# Designing a minibinder against a lipocalin-like protein

This site sets methionine and isoleucine side chains among charged residues and glycine-containing loops. The chemical problem is to cover nonpolar surface without stranding polar groups that give up their water. The target is a lipocalin-like domain-containing protein from Sphingobacterium, and the binder is a helical miniprotein of 81 residues.

Target sequence: MKRSVFFTVFSLSTVLLFSCNKEENVSVNELEGKWELSASIDGYTGQMEELDPGNGKIVEFGTKDYRFIEDNKIIKQGEYTIERKLSKLTNREESYIIYDGMKDGIPQTYTIQEDELTLSIHAMDGPASIYRKIK

Starting binder: SREAARTLAFIKKAARLLQEYKEEAEGEEREEVEEVLEQLLQMSDEDKKELKKEYEEATPPGSMDPEEMFRFAKRFIKRKQ

Structure prediction before any mutation:
Amino acid sequence: MKRSVFFTVFSLSTVLLFSCNKEENVSVNELEGKWELSASIDGYTGQMEELDPGNGKIVEFGTKDYRFIEDNKIIKQGEYTIERKLSKLTNREESYIIYDGMKDGIPQTYTIQEDELTLSIHAMDGPASIYRKIK
Amino acid sequence: SREAARTLAFIKKAARLLQEYKEEAEGEEREEVEEVLEQLLQMSDEDKKELKKEYEEATPPGSMDPEEMFRFAKRFIKRKQ
């Protein structure tokens, strides 16, 4: 049985009987997994450097937690959330990663296509990192 | 995708060069640079890819010339209108 939101009574009583499931669209499960760095893009020159497999530069995303790992050492970890909002840089809706509840931190966005995850510092000179899924 | 990431990096580079040229430009040209910058950031993903391809085919690798970028972007945008 699906939950639904009803018309005018949508506001209140609909939660009890029928409701429209438009309240939230979060795609956190696509990030879940183990990702190894495969390329990085310099934020200034735009030049891409590729890395060989087995380089030890890994990011792990769980349901609510994350870890950045280099050579089997955790260099940063915590919890994350995702926010969809309009980017003035790209003039379209982007998926923002908010680490450790820091909404006013350096903006970072992600995209996933097939088994490649791109993490971008969402600023004019922000670098990008491209990861390949390994687990 | 890697193509999308490369295109975004190019657009960031183009925007920085346009911003640099704007700092040197005066009067009507400065306003024109601002308009080109705005349109660059608002163009479709397909147009951004096309601009990147055409620019890279027409310029030496590693080109970082602000005036060259302005003229190229302006011509491209005008052609698309």
């Amino acid at each position: 049985m699906k939950r639904s939101v009803f018309f005018t009574v949508f506001s209140l009583s609909t939660v009890l009987l029928f409701s429209c499931n438009k309240e939230e669209n979060v795609s956190v499960n696509e990030l879940e997994g183990k990702w190894e760095l495969s390329a990085s893009i310099d934020g200034y020159t735009g030049q891409m450097e590729e890395l060989d497999p087995g380089n030890g530069k890994i990011v792990e995303f769980g349901t609510k937690d994350y870890r950045f790992i280099e050579d089997n050492k955790i260099i940063k970890q915590g919890e994350y959330t995702i926010e969809r909002k309009l980017s003035k840089l790209t003039n379209r809706e982007e998926s923002y990663i908010i680490y450790d509840g820091m909404k006013d931190g350096i903006p970072q966005t992600y995209t996933i296509q097939e088994d490649e995850l791109t993490l971008s510092i969402h600023a004019m000179d922000g670098p990008a990192s491209i990861y390949r899924k390994i687990k | 995708s890697r193509e999308a990431a490369r295109t975004l990096a190019f657009i960031k580079k183009a925007a920085r060069l346009l911003q640099e040229y704007k700092e040197e430009a005066e009067g009507e040209e400065r306003e024109e640079v601002e308009e080109v910058l705005e349109q660059l950031l608002q163009m479709s993903d397909e147009d951004k890819k096309e601009l990147k391809k055409e620019y890279e085919e027409a310029t030496p690798p590693g080109s970082m010339d602000p005036e060259e970028m302005f003229r190229f972007a302006k011509r491209f945008i005008k052609r698309k209108q």

Nothing here is measured: structures and outcomes alike are computed predictions. Each variant is built on the best design so far, the incumbent, and compared with it. Substituted residues always belong to the binder.

## Ser63 to Glu

Ser63 lies in a loop of the starting design, which has no reliable placement on the target. Carrying Glu63, the binder forms a stronger predicted interaction and becomes the incumbent. The glutamate makes no lasting target contact, so contacts do not explain the gain.

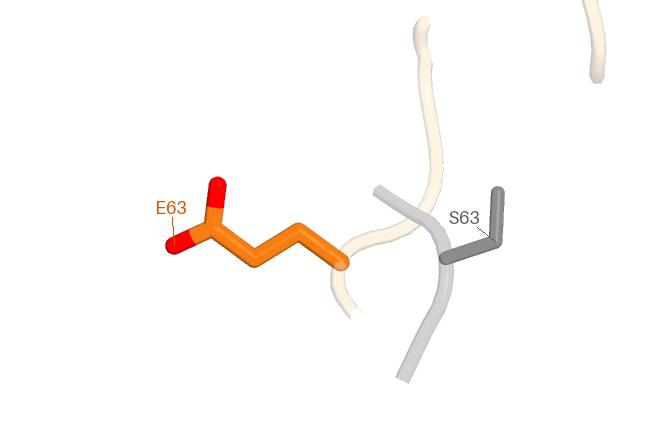
Ser63 (gray) to Glu (orange), with the old binder overlaid on the new pose; target residues, blue in other close-ups, are too distant to draw. These views use one predicted model apiece and draw its polar contacts as dashes; the text follows the consensus of the predictions, so the two can differ.

## Arg2 to His and Gln42 to His

Arg2, in the N-terminal loop, forms a salt bridge with target Glu50; Gln42, in helix 2, rests against target Thr90 and Asn91. Swapped in together, the histidines greatly boost predicted binding, and both are kept.

His2 nestles against target Ser38, Met48 and Glu50, with a hydrogen bond to Ser38 and a backbone hydrogen bond to target Glu116. His42 retains the glutamine's packing and bonds to the backbone of target Leu89. Binder Ala5 gains contact with target Met48, and binder Lys12 and Gln19 with target Met124. Histidine's ability to both pack and hydrogen-bond may suit these mixed surfaces, though neither substitution can be credited alone.

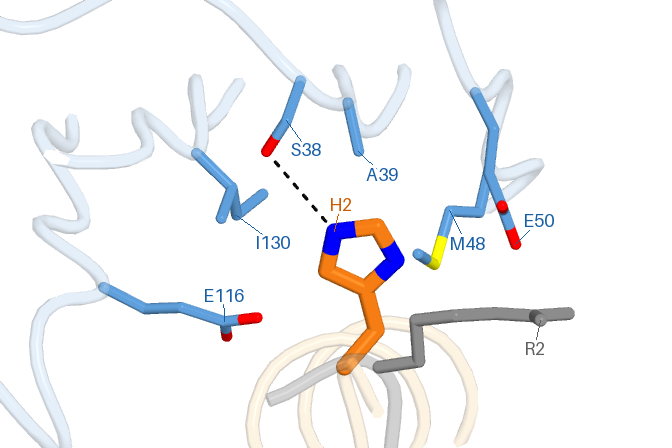
Arg2 to His beside target Ser38, Met48, Glu50 and Glu116.

## His2 to Arg, Lys13 to Gln, Leu37 to Phe and His42 to Lys

Besides the histidines, this variant replaces Lys13 in helix 1 and Leu37 in helix 2, which touch target Gly46 and Met124 respectively. Estimated binding is greatly diminished, and the incumbent stays.

Arg2 forms salt bridges with target Glu50 and Glu116, but Lys42 only grazes target Asn91. The binder shifts, and helix 1 loses packing from Ala5, Leu8 and Ala9 onto target Met48 and Ile41. New polar contacts apparently fail to compensate.

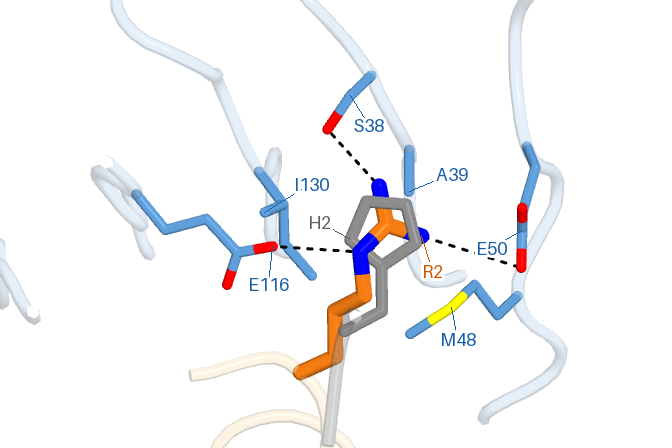
His2 to Arg beside target Ser38, Met48, Glu50 and Glu116.

## Ser1 to Gly

The terminal Ser1 just brushes target Glu116. Predicted binding for the glycine variant seems about level with the incumbent, which is retained. Gly1 makes the same glancing contact, suggesting that the hydroxyl contributes little.

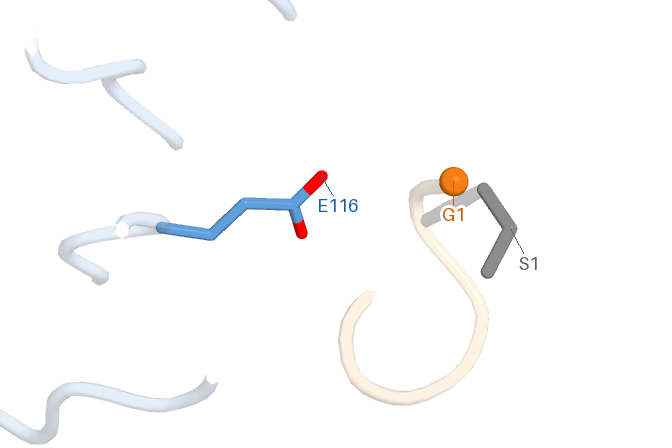
Ser1 to Gly beside target Glu116.

## His2 to Ile, Ala5 to Met, Lys13 to Ser and Asp45 to Gln

His2 bonds to target Ser38, Ala5 fits against target Met48 and Ile130, and Lys13 touches target Gly46. Asp45, in helix 3, forms a salt bridge with target Arg92. Carrying these substitutions, the binder has a far weaker predicted interaction and no dependable pose, so they are dropped. Lost polar partners or crowding at position 5 could be responsible.

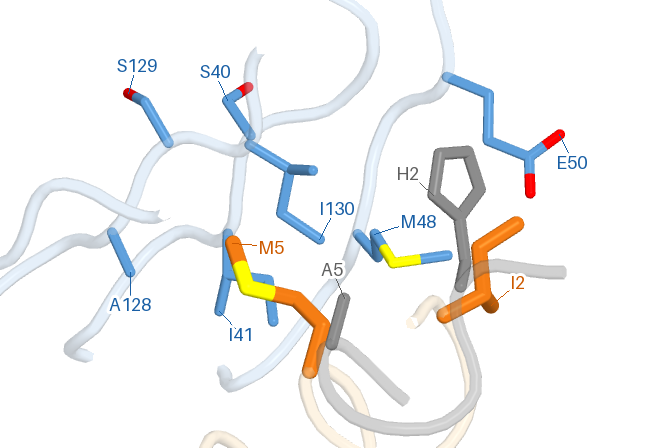
His2 to Ile and Ala5 to Met near target Ile41, Met48, Glu50 and Ile130.

## Arg6 to His, Lys12 to Ala, Leu41 to Tyr and Asp45 to Pro

In helix 1, Arg6 pairs with target Glu50, and Lys12 hydrogen-bonds to the backbone of target Met124 and Gly126. Leu41, in helix 2, leans on that methionine, and Asp45 pairs with target Arg92. Swapped into the incumbent, this set severely impairs predicted binding and is discarded. No clear pose emerges, plausibly because both salt bridges and the lysine's hydrogen bonds are sacrificed together.

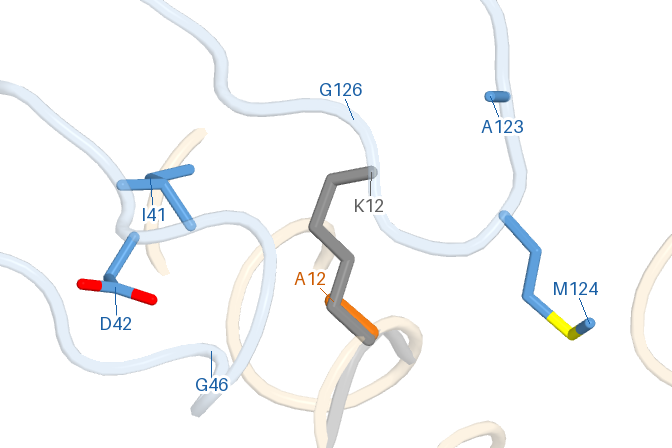
Lys12 to Ala, overlaid on the earlier pose, near target Ala123, Met124 and Gly126.

## Ala4 to Lys, Leu8 to Ala, Leu37 to Asn and Asp45 to Leu

Ala4, in helix 1, grazes target Gln113. Leu8 and Leu37 cover target Ile41 and Met124 respectively, while Asp45 meets target Arg92. Estimated binding falls sharply, and the variant is dropped. Its placement is uncertain; removing the leucines and the acid probably costs both hydrophobic cover and charge pairing.

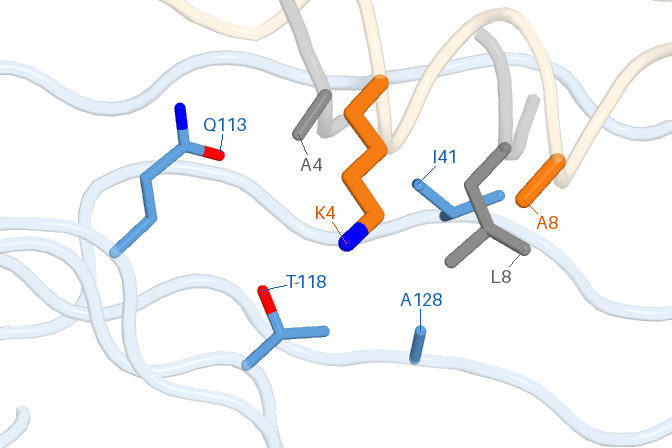
Leu8 to Ala and Ala4 to Lys near target Ile41, Gln113, Thr118 and Ala128.

## Arg6 to Asn and Ala15 to Pro

Arg6 lies along target Met48 and reaches target Glu50; Ala15 touches target Met124. Predicted binding for this variant is far lower than for the incumbent, which stays. No reliable pose remains. Asparagine cannot form the salt bridge, and proline may disrupt helix 1 because it lacks a backbone amide hydrogen.

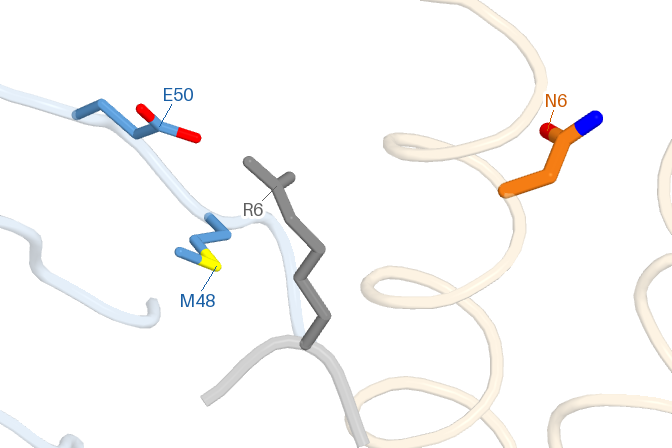
Arg6 to Asn, overlaid on the earlier pose, near target Met48 and Glu50.

## Ala5 to Tyr, Lys12 to Met, Leu41 to Gln and Asp45 to Tyr

Ala5 sits against target Met48 and Ile130, Lys12 and Leu41 engage target Met124, and Asp45 pairs with target Arg92. With these replacements, the modelled interaction is far weaker and its geometry unresolved, so none is kept. Tyrosine may be too bulky at position 5, and methionine lacks lysine's hydrogen-bonding amine, but the effects cannot be separated.

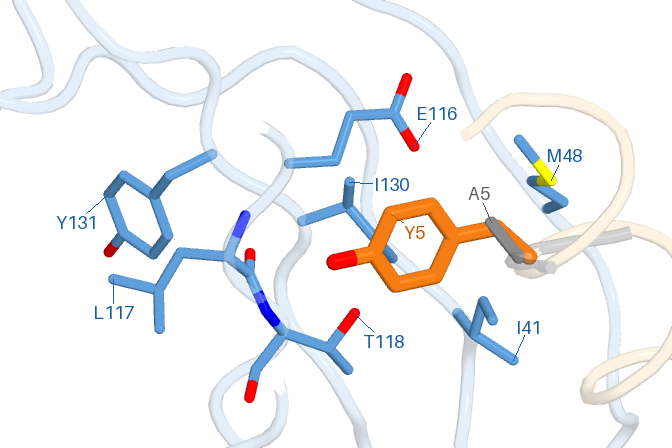
Ala5 to Tyr, overlaid on the earlier pose, near target Ile41, Met48 and Ile130.

## Ala5 to Arg, Lys13 to Arg, His42 to Lys and Thr59 to Lys

Ala5, Lys13 and His42 touch target Met48, Gly46 and Thr90 respectively; loop residue Thr59 has no regular partner. Introduced together, the substitutions greatly impair predicted binding and are discarded. The binder finds no settled position, perhaps because a long, charged arginine fits poorly where alanine meets nonpolar side chains.

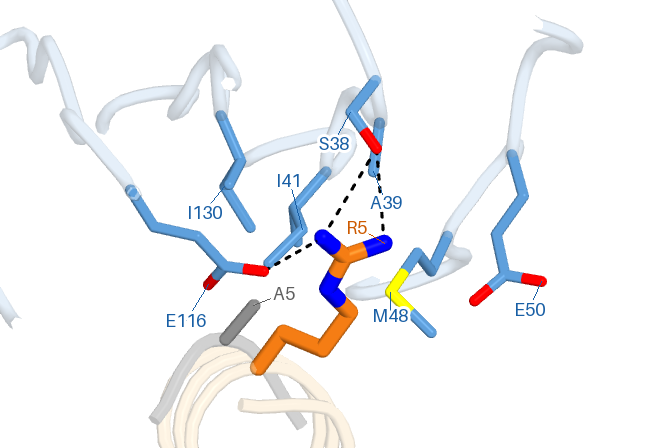
Ala5 to Arg near target Ile41, Met48, Glu50 and Ile130.

## Ala4 to Thr

Ala4 makes only marginal contact with target Gln113. Threonine is estimated to diminish binding, so alanine stays. Thr4 gains a hydrogen bond to that glutamine, but binder His2 loses its backbone bond to target Glu116. The added bond may cost a more useful one nearby.

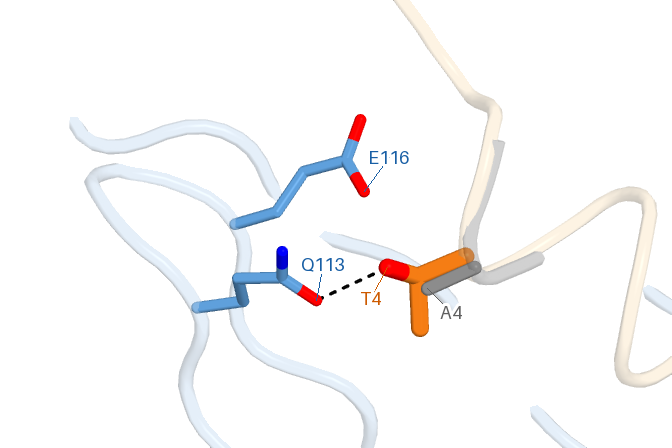
Ala4 to Thr beside target Gln113 and Glu116.

## Lys12 to Arg

Lys12 donates hydrogen bonds to the backbone of target Met124 and Gly126. Predicted binding for the arginine variant is far lower, and lysine stays. Arg12 bonds to target Ser120 and the backbone of target Gly126 and Pro127, while binder Ala5 and Gln19 lose their packing against target Met48 and Met124. Since charge is conserved, size and hydrogen-bond geometry probably make the difference.

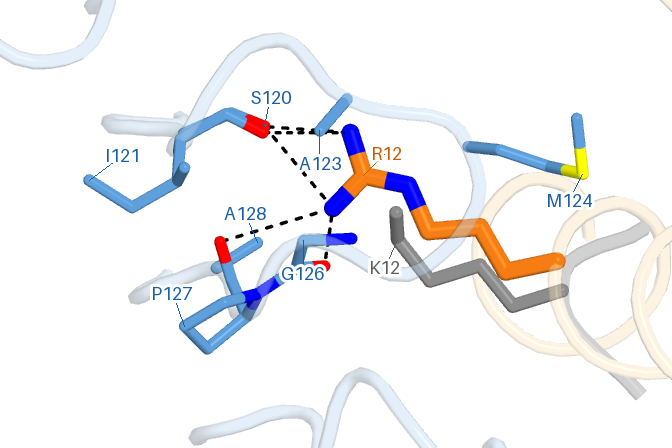
Lys12 to Arg beside target Ser120, Met124, Gly126 and Pro127.

## Leu41 to Tyr

Leu41 rests against target Met124. Carrying tyrosine, the binder roughly matches the incumbent in predicted binding and does not replace it. Tyr41 preserves the methionine contact, bonds to its backbone and reaches target Leu89; binder His42 and Met43 gain backbone hydrogen bonds to target Arg92. Leucine may already supply the packing that matters.

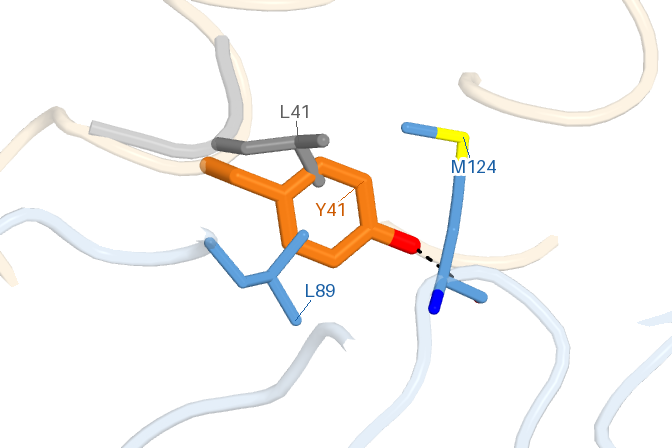
Leu41 to Tyr beside target Leu89 and Met124.

## Ala5 to Ile, Leu8 to Asp, Lys13 to Glu and Arg16 to Lys

These helix 1 residues touch target Met48, Ile41, Gly46 and Tyr44 respectively, with Arg16 also bonding to the tyrosine's backbone. Swapped in, the set severely impairs predicted binding, leaves no trustworthy pose and is dropped. One plausible cause is the cost of burying aspartate against target Ile41.

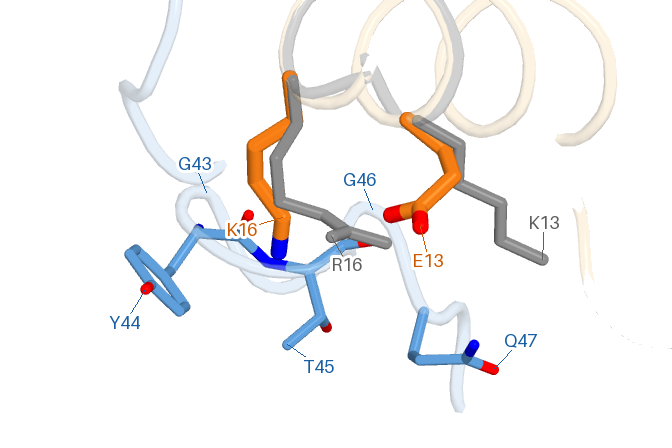
Lys13 to Glu and Arg16 to Lys, overlaid on the earlier pose, near target Tyr44, Thr45 and Gly46.

## Arg6 to Trp and Gln19 to Met

Arg6 contacts target Met48 and Glu50, and Gln19, further along helix 1, touches target Met124. Estimated binding drops steeply, and the incumbent stays. Both replacements keep their methionine contacts, but the salt bridge disappears, and binder His2 loses its hold on target Ser38 and Glu50. Arg6 may therefore help position the N-terminus.

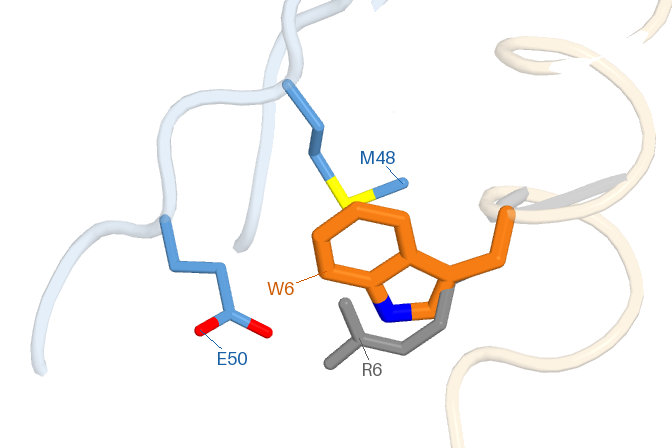
Arg6 to Trp beside target Met48 and Glu50.

## Val33 to Ala, Met43 to Gly, Lys49 to Arg and Met64 to Gln

Val33 is in helix 2, Lys49 in helix 3 and both methionines in loops; none consistently touches the target. Predicted binding for this variant is higher, making it the incumbent. The replacements also lack stable target contacts, and binder Lys13 and Gln19 lose their packing, so contacts leave the improvement unexplained.

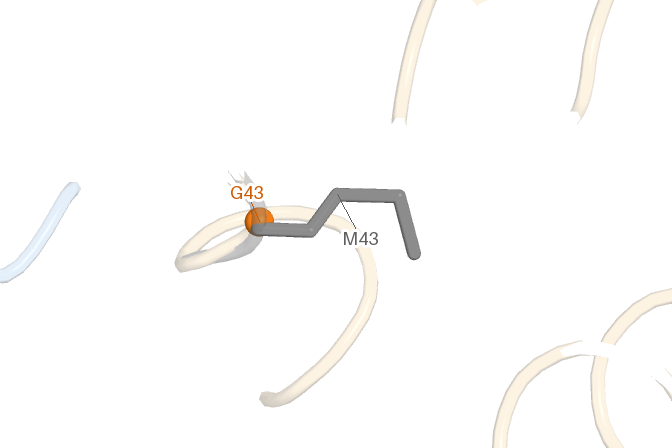
Met43 to Gly, with no target residue near enough to draw.

## Leu41 to Ser

Leu41 shares target Met124 with binder Leu37. Carrying serine, the binder forms a far weaker predicted interaction, so leucine stays. Ser41 still touches the methionine and bonds to the backbone of target Leu89, but Leu37 loses its contact. Since tyrosine is tolerated here, side-chain bulk probably matters more than an extra hydrogen bond.

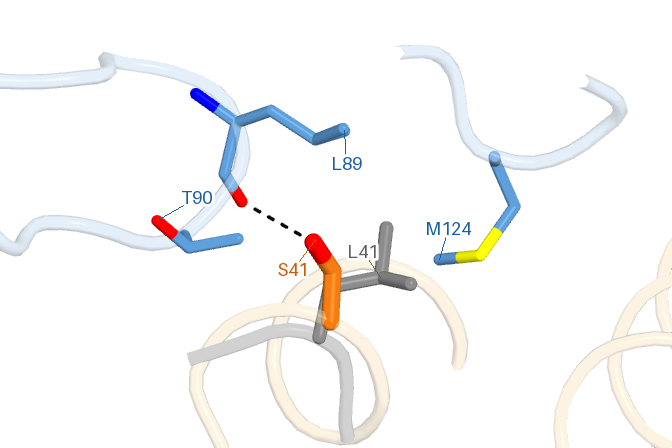
Leu41 to Ser beside target Leu89, Thr90 and Met124.

## The resulting design

The best design combines Arg2 to His, Val33 to Ala, Gln42 to His, Met43 to Gly, Lys49 to Arg, Ser63 to Glu and Met64 to Gln. It has a confidently modelled interface and far better predicted binding than the start.

Final binder: SHEAARTLAFIKKAARLLQEYKEEAEGEEREEAEEVLEQLLHGSDEDKRELKKEYEEATPPGEQDPEEMFRFAKRFIKRKQ

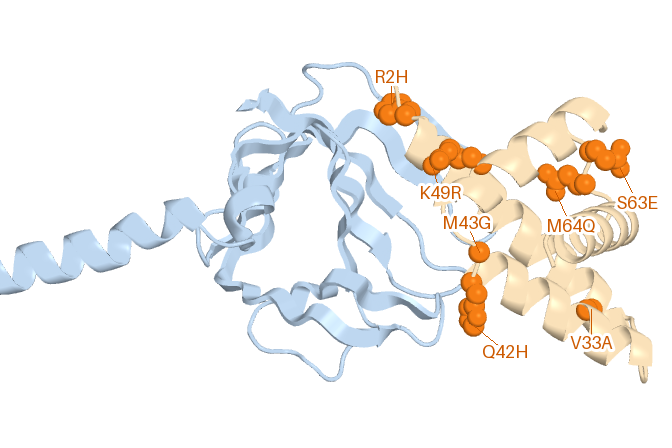
The whole complex, with the target pale blue, the binder pale orange and side chains that differ from the start as orange spheres.

## What this target wants

The predictions favor nonpolar cover over two patches. On the strands, binder Ala5 meets target Met48 and Ile130, while binder Leu8 and Ala9 cover target Ile41. At the loop, binder Ala15, Leu37 and a sizeable residue at position 41, leucine or tyrosine, surround target Met124.

Around these patches, they favor lysine over arginine at binder position 12, bonding to the backbone of target Ala123, Met124 and Gly126. Histidines at binder positions 2 and 42 combine packing with hydrogen bonds to target Ser38 and the backbone of target Lys88 respectively. Binder Arg6 and Asp45 complement target Glu50 and Arg92, and binder Arg16 rests on target Tyr44, although no variant isolates these roles.

The predictions argue against shrinking the interface leucines, removing the salt bridges or enlarging the alanines at positions 4 and 5, with much of that evidence coming from combined substitutions. They also disfavor new hydrogen bonds gained at the expense of existing packing.